# Editing a minibinder against a Streptomyces MbtH family protein

The starting design was a 92-residue minibinder modelled with its strands and C-terminal loop lying against the target, an MbtH family NRPS accessory protein from Streptomyces.

Target sequence: MTDTPTDDQRMRVLINDEEQHAIVPEDFPAPAGWQESGFAGGVDACERWVEEHWPDIRPRSVREAIAAARTGTTGTI

Starting design: QKHRIKARARKRGGYAYFNLLVVRKKTQEGVLANIAYDLNSKIKTLTVTVTIDGVTITIEIEVEDSDDDYLDLTIEYDNDNFVVFPSIAYYR

The predicted pose of the binder on its target:
Amino acid sequence: MTDTPTDDQRMRVLINDEEQHAIVPEDFPAPAGWQESGFAGGVDACERWVEEHWPDIRPRSVREAIAAARTGTTGTI
Amino acid sequence: QKHRIKARARKRGGYAYFNLLVVRKKTQEGVLANIAYDLNSKIKTLTVTVTIDGVTITIEIEVEDSDDDYLDLTIEYDNDNFVVFPSIAYYR
Repeated sequence: MTDTPTDDQRMRVLINDEEQHAIVPEDFPAPAGWQESGFAGGVDACERWVEEHWPDIRPRSVREAIAAARTGTTGTI
Repeated sequence: QKHRIKARARKRGGYAYFNLLVVRKKTQEGVLANIAYDLNSKIKTLTVTVTIDGVTITIEIEVEDSDDDYLDLTIEYDNDNFVVFPSIAYYR
């Protein structure tokens, strides 16, 4: 038995305050702290939308902390 | 009840990235787990544990590397208090 969504099932994209994205069934209630992005479609369409709109999967607070520290270098090798 | 989900994760820079939105059904509380899998790893079964308000779910993820662009994932959990939604995460 599989719970895998198919492209025939309508999904929607949710966004939280950290600009993280999630894909859920269109009729699934948004969890606390998540709101609609306004995009809905098949699972493949939602995945493409997320890739376009969330190119950096790091939470927003982490991105901002790294940017503040980065005033010089991120310190990666 | 045992649940099984097929998903995929995009390969990038020696890693494959994906996330799981884990929702506790009774409260509609959700937590996002972000995973980066090292493509050089010999480990093909991952265990992810998520706790919401002291209630814990263990999620097992089997990986299969048979595609140039994507890592194939089989996500399994046996827990009736949670629902899990995978999505492709792309790390830049």

Binder Leu21, Val23, Leu32, Val83 and Phe85 met a largely nonpolar target surface that included Ala22, Val24, Pro25, Phe28, Pro31 and Trp34. Binder Arg8 formed salt bridges with the target's helical Asp44 and Glu47, and binder Arg10 paired with Glu51. The binder's C-terminal loop reached the target loop spanning Pro55 to Arg58, while its first strand ran beside target Asp3 and Thr4. All structures and binding outcomes here were computed, and none was measured experimentally.

## 1. G30A

Swapping in G30A was predicted to give a stronger binder. Gly30, in the binder's third strand, had only grazed target Pro31 and Trp34, whereas alanine rested against Pro31. The added methyl group probably filled a small nonpolar gap. This variant became the running best.

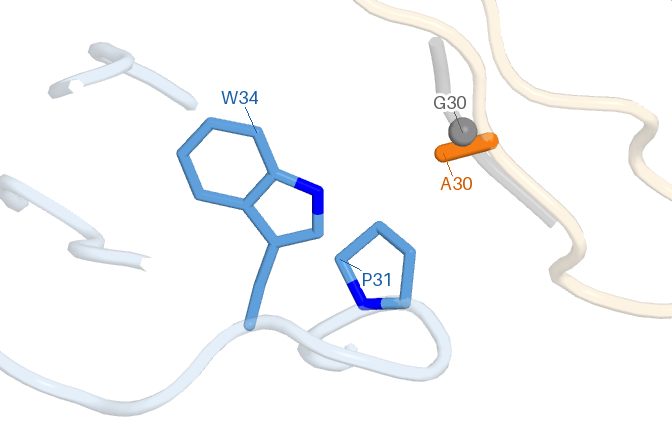
G30A is shown with target Pro31 and Trp34, with the old side chain gray, the new one orange and target residues blue. These views use one predicted model apiece and draw its polar contacts as dashes; the discussion ignores those that don't recur across predictions.

## 2. N19S/R92S

For the N19S/R92S variant, the modelled interface bound about as well as the running best. Binder position 19 stayed only marginally in contact with target His21 and Trp54. At the binder's C-terminus, Ser92 kept arginine's packing and backbone hydrogen bond with target Pro55 and added a side-chain bond to that residue's backbone. Neither edit was kept.

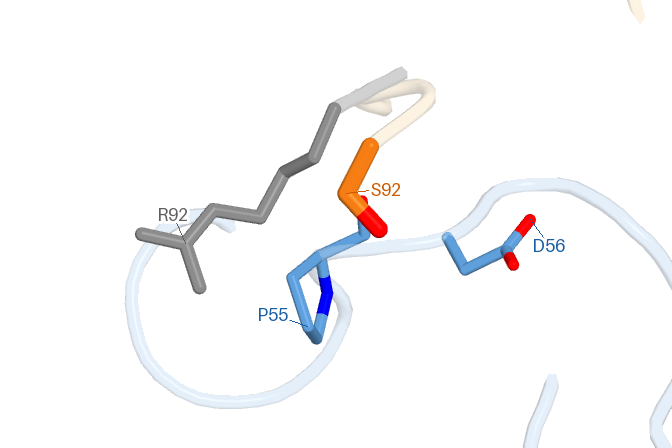
R92S is shown with target Pro55 and Asp56.

## 3. I88P

I88P was expected to leave binding essentially as it was. In the binder's C-terminal loop, Ile88 had leaned on target Glu47, and proline reached Ile23 as well. The broader contact brought no clear gain, and the running best stood.

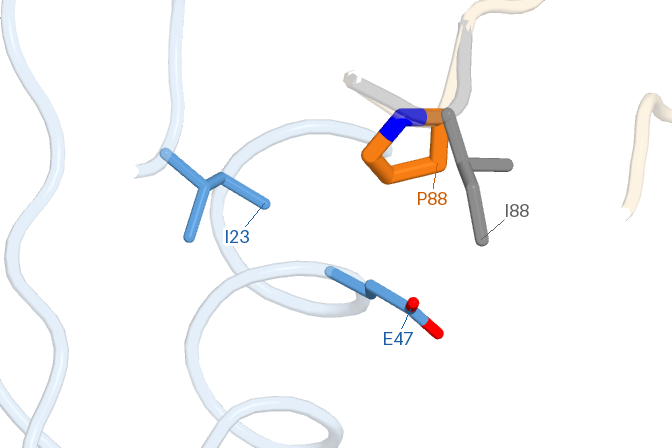
I88P is shown with target Ile23 and Glu47.

## 4. I5H/A30L

The computed verdict on I5H/A30L was greatly reduced binding. Binder Ile5 had touched target Asp3, and binder Ala30 had touched target Pro31, but the variant could not be placed reliably on the target. Leucine may have overfilled a space that suited alanine, although histidine could also have been responsible. Both edits were discarded.

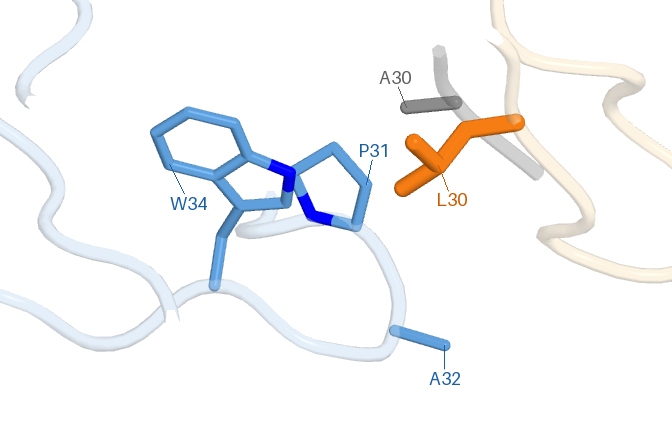
A30L is shown with target Pro31, Ala32 and Trp34.

## 5. L21W/Y91I

With L21W/Y91I, binding was likely to be far poorer. Binder Leu21 had sat against target Ala22 and Trp34, and binder Tyr91 along target Asp56, Ile57 and Arg58. No trustworthy binding arrangement emerged for the variant. A bulky indole could have crowded the first site, or a shorter, branched side chain could have fitted the second badly. The effects were not separated, and the pair was dropped.

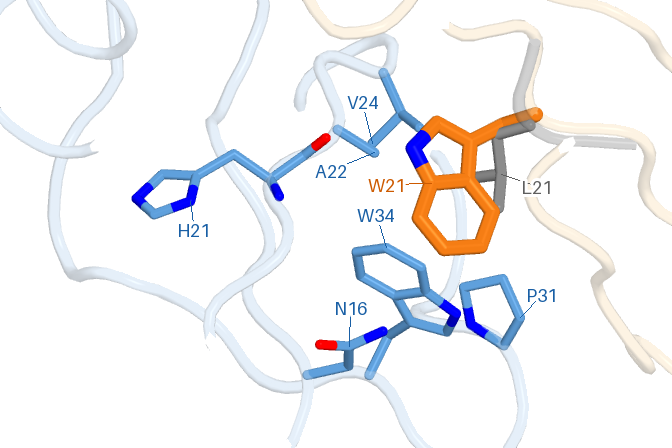
L21W is overlaid on the earlier design's pose, with nearby target residues including Ala22, Val24, Pro31 and Trp34.

## 6. I5R

Swapping in I5R left an equally good predicted binder. Arginine replaced isoleucine's packing against target Asp3 with a salt bridge. However, binder His3 lost its contacts with that aspartate, and binder Lys6 lost its hydrogen bond to target Thr4, which may have offset the gain. The running best was unchanged.

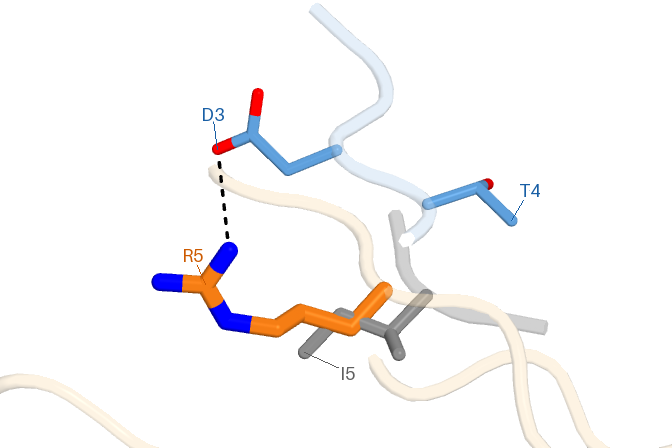
I5R is shown with target Asp3 and Thr4.

## 7. E29R

The E29R interface was computed to bind much like the running best. Neither glutamate nor arginine at this position in the binder's third strand made lasting contact with the target, which probably explains why reversing the charge mattered little. The edit was not retained.

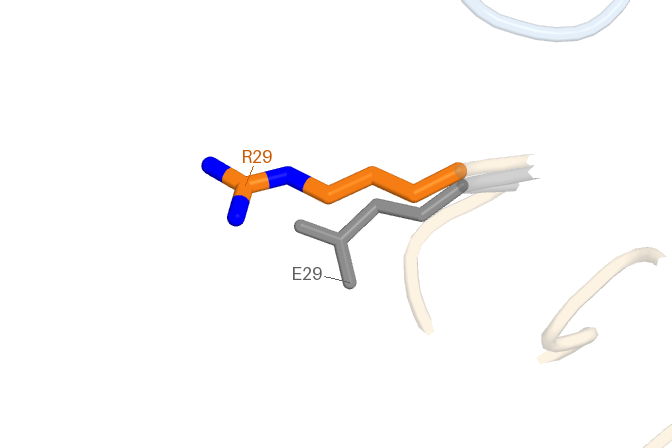
E29R is shown, with no target residue close enough to draw.

## 8. R92K

R92K was expected to have little effect on binding. Lysine kept the positive charge and the backbone hydrogen bond with target Pro55, but lost arginine's packing against that proline. That packing appeared dispensable in this design, and Arg92 stayed.

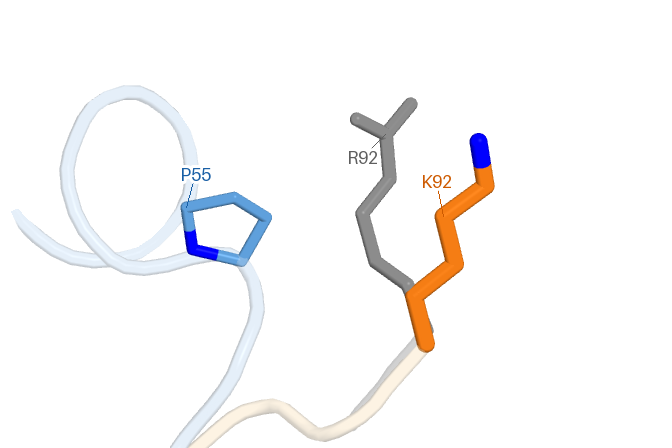
R92K is shown with target Pro55.

## 9. Y90F

The predicted verdict on Y90F was roughly unchanged binding. Binder Tyr90 had lain against target Glu51, while phenylalanine met Pro55 and formed a backbone hydrogen bond with Ile57. Binder Arg92 lost its backbone bond to target Pro55. The loop seemed to have traded comparable contacts, and tyrosine was retained.

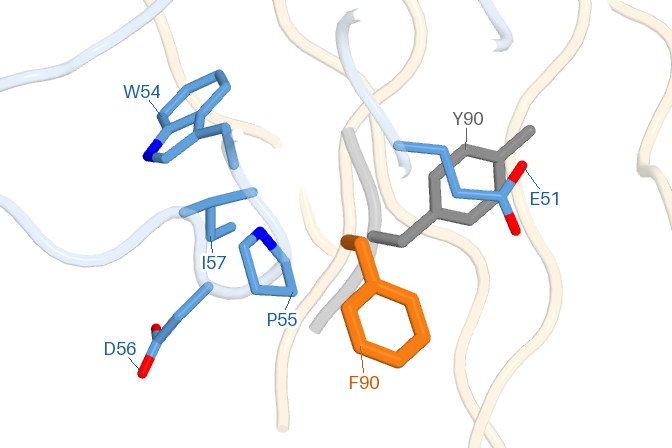
Y90F is shown with target Glu51, Trp54, Pro55, Asp56 and Ile57.

## 10. Y91F

With Y91F, binding was likely to be comparable. Removing the hydroxyl narrowed this binder residue's contacts from target Asp56, Ile57 and Arg58 to Ile57 alone. An aromatic ring against that nonpolar side chain was apparently sufficient. The edit was not carried forward.

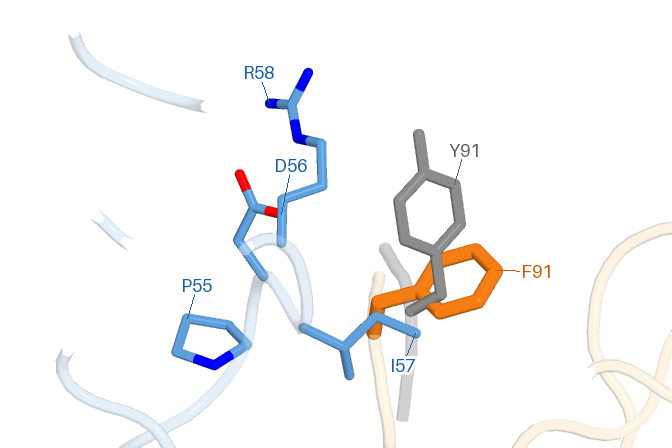
Y91F is shown with target Pro55, Asp56, Ile57 and Arg58.

## 11. I5R/I88P

Swapping in I5R/I88P produced a stronger predicted binder, although neither edit had helped alone. Binder Arg5 hydrogen-bonded to the backbone of target Asp3 and touched Pro5, while binder Pro88 nestled against target Ile23, Glu47 and Val50. Nearby, binder Ser87 gained a hydrogen bond to the target's Ile23 backbone, and binder Tyr90 bonded to the Glu47 backbone and reached Val50.

Binder Lys6 and Arg92 lost hydrogen bonds to target Thr4 and Pro55, respectively, and binder Tyr17 left target Ile57. A better-seated C-terminal loop, perhaps stiffened by proline, may have outweighed these losses. The pair was carried forward in the new running best.

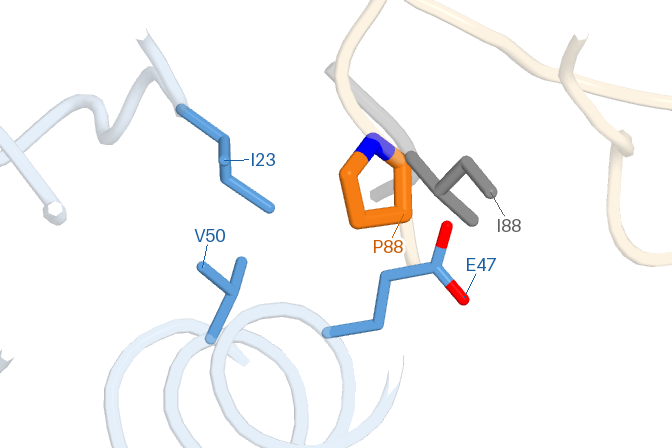
I88P is shown with target Ile23, Glu47 and Val50.

## 12. K2H/I43E

For K2H/I43E, the interface was predicted to bind worse. Neither binder position held a persistent target contact before or after editing. Even so, binder Pro88 lost target Val50, and binder Tyr90 lost its bond to the target's Glu47 backbone. The effect was presumably indirect, and the contacts did not reveal which edit caused it. Both were set aside.

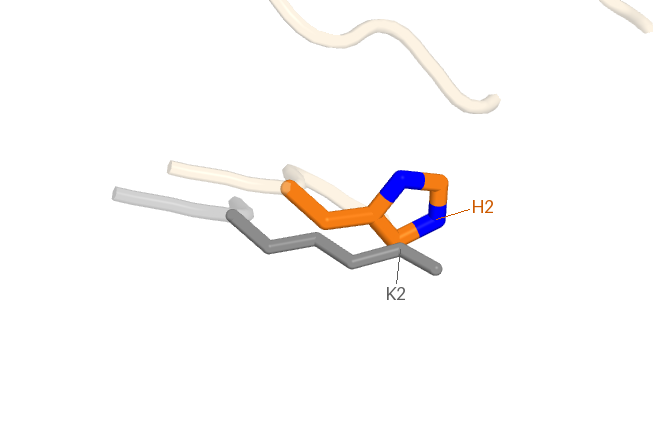
K2H is shown, with no target residue near enough to include.

## 13. S87Q/R92Q

S87Q/R92Q was expected to weaken binding. Binder Gln87 kept serine's hydrogen bond to the target's Ile23 backbone and added packing against Ala22 and Ile23. Binder Gln92 only brushed target Pro55, where arginine had engaged both Pro55 and Asp56.

Although binder Gln1 reached target Met1, binder Pro88 and Tyr90 both lost target Val50, and Tyr90 lost its bond to the Glu47 backbone. This loosening of the loop may explain the decline. The variant was not kept.

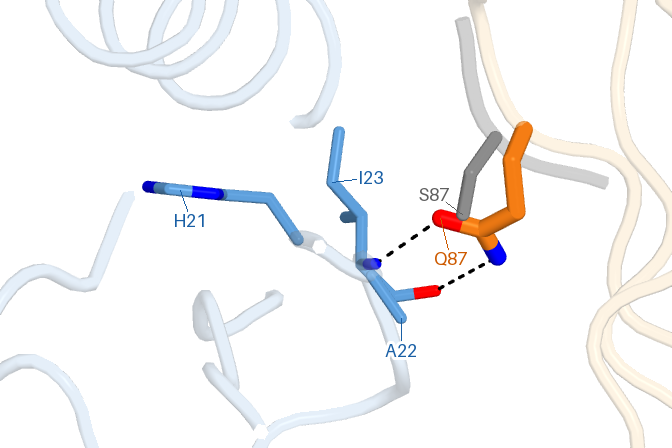
S87Q is shown with target His21, Ala22 and Ile23.

## 14. S87Q

The computed verdict on S87Q alone was reduced binding. Glutamine again added contacts with target Ala22 and Ile23, and the binder shifted on the target. Binder Lys6 gained contact with target Thr4, but the binder's Arg8, Pro88 and Ala89 lost their respective target partners Glu47, Val50 and Ile57. The longer side chain probably wedged the binder out of position, so Ser87 stayed.

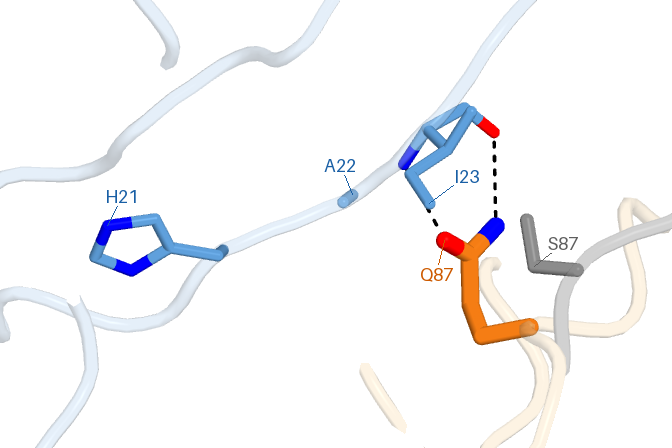
S87Q, as a single edit, is shown with target His21, Ala22 and Ile23.

## 15. R92Q

With R92Q alone, binding was likely to be better. Glutamine lay against target Pro55 and Asp56 just as arginine had, so its own contacts did not explain the gain. Elsewhere, binder Arg8 recovered its salt bridge with target Asp44, which may have contributed. The result pointed to S87Q as the liability in the earlier pair, and this variant became the running best.

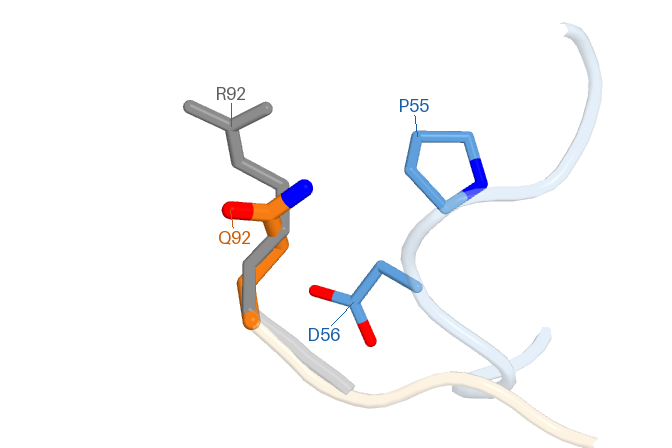
R92Q is shown with target Pro55 and Asp56.

## 16. Q28G

Swapping in Q28G left a binder of about equal predicted strength. Glycine lost glutamine's hydrogen bond to the backbone of target Pro29 but kept the main-chain bond with target Ala32. This binder position therefore seemed to depend little on its side chain. Gln28 was retained.

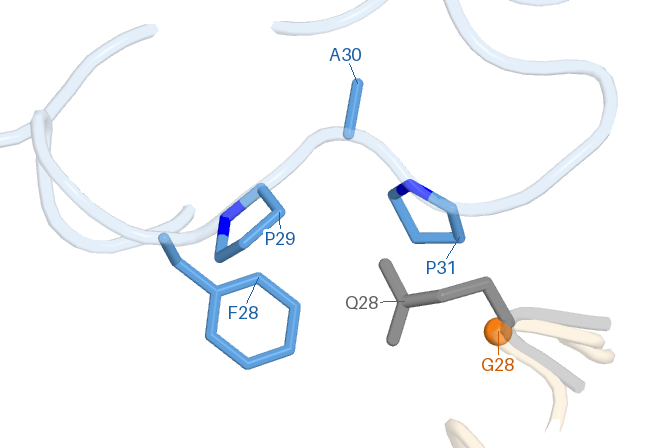
Q28G is shown with target Phe28, Pro29, Ala30 and Pro31.

## 17. Y90L

For the Y90L variant, the modelled interface bound far worse. Leucine kept the contact with target Pro55 and the backbone bond with Ile57, but lost tyrosine's packing against Val50 and Glu51 and its hydrogen bond to the Glu47 backbone. It probably lacked the reach to span the target's helix and loop. Phenylalanine had been tolerated before that hydrogen bond formed, so the roles of ring and hydroxyl remained unresolved. The edit was discarded.

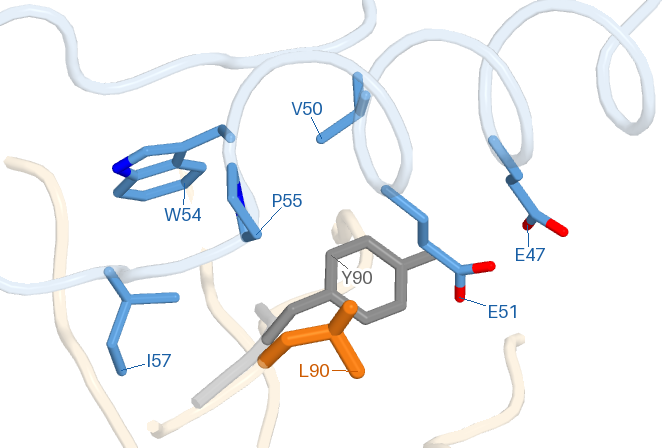
Y90L is shown with target Glu47, Val50, Glu51, Trp54, Pro55 and Ile57.

## 18. V83I

V83I was expected to weaken binding. Both valine and isoleucine at this binder strand position touched target Phe28, and binder Tyr17 gained contact with target Ile57. These contacts did not account for the decline, though the extra carbon may have fitted poorly beside the aromatic ring. Val83 stayed.

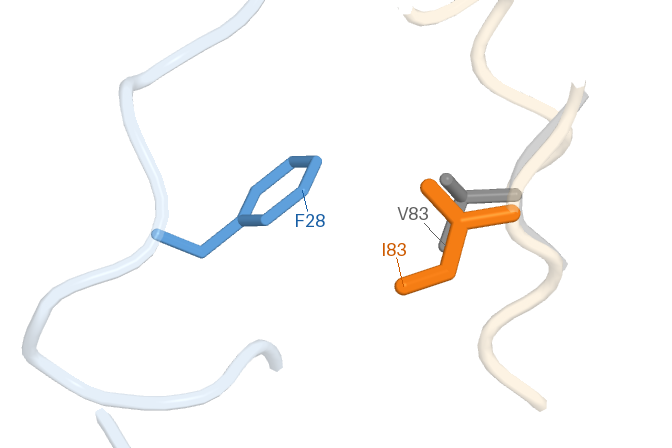
V83I is shown with target Phe28.

## The final design

The best design overall was variant 15, carrying I5R/G30A/I88P/R92Q. It was predicted to bind far better than the starting design, and its interface was modelled with confidence.

Final design: QKHRRKARARKRGGYAYFNLLVVRKKTQEAVLANIAYDLNSKIKTLTVTVTIDGVTITIEIEVEDSDDDYLDLTIEYDNDNFVVFPSPAYYQ

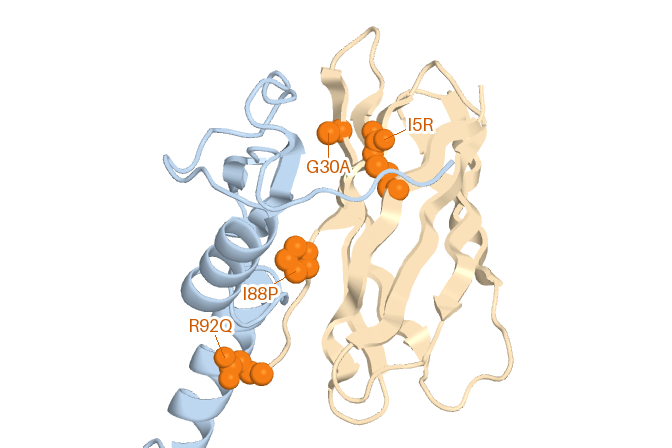
The whole final complex is shown with the target pale blue, the binder pale orange and the side chains that differ from the start as orange spheres.

## What this target wants from a binder

The predictions favored close nonpolar coverage of the target surface from Ala22 to Trp34. Binder Leu21 and Leu32 flanked target Trp34, while binder Val23, Val83 and Phe85 gathered around target Phe28. Alanine at binder position 30 suited target Pro31 better than glycine did. Binder Arg8 and Arg10 complemented the acidic target helix, although neither was varied.

In and just before the binder's C-terminal loop, the predictions favored a small serine at 87 bonding to the target's Ile23 backbone, proline at 88 when accompanied by Arg5, and tyrosine at 90 spanning target Glu47, Val50, Glu51 and Pro55. Either tyrosine or phenylalanine served at binder position 91 against target Ile57, and glutamine was preferred to arginine at 92 once Ser87 and Pro88 were in place.

The predictions disfavored enlarging binder Ser87 to glutamine or Val83 to isoleucine, and strongly disfavored leucine at 90. They also argued against I5H/A30L, L21W/Y91I and K2H/I43E, without singling out either edit in any pair. Overall, they favored side chains that kept the C-terminal loop seated against the target's helix over those that merely added local contacts.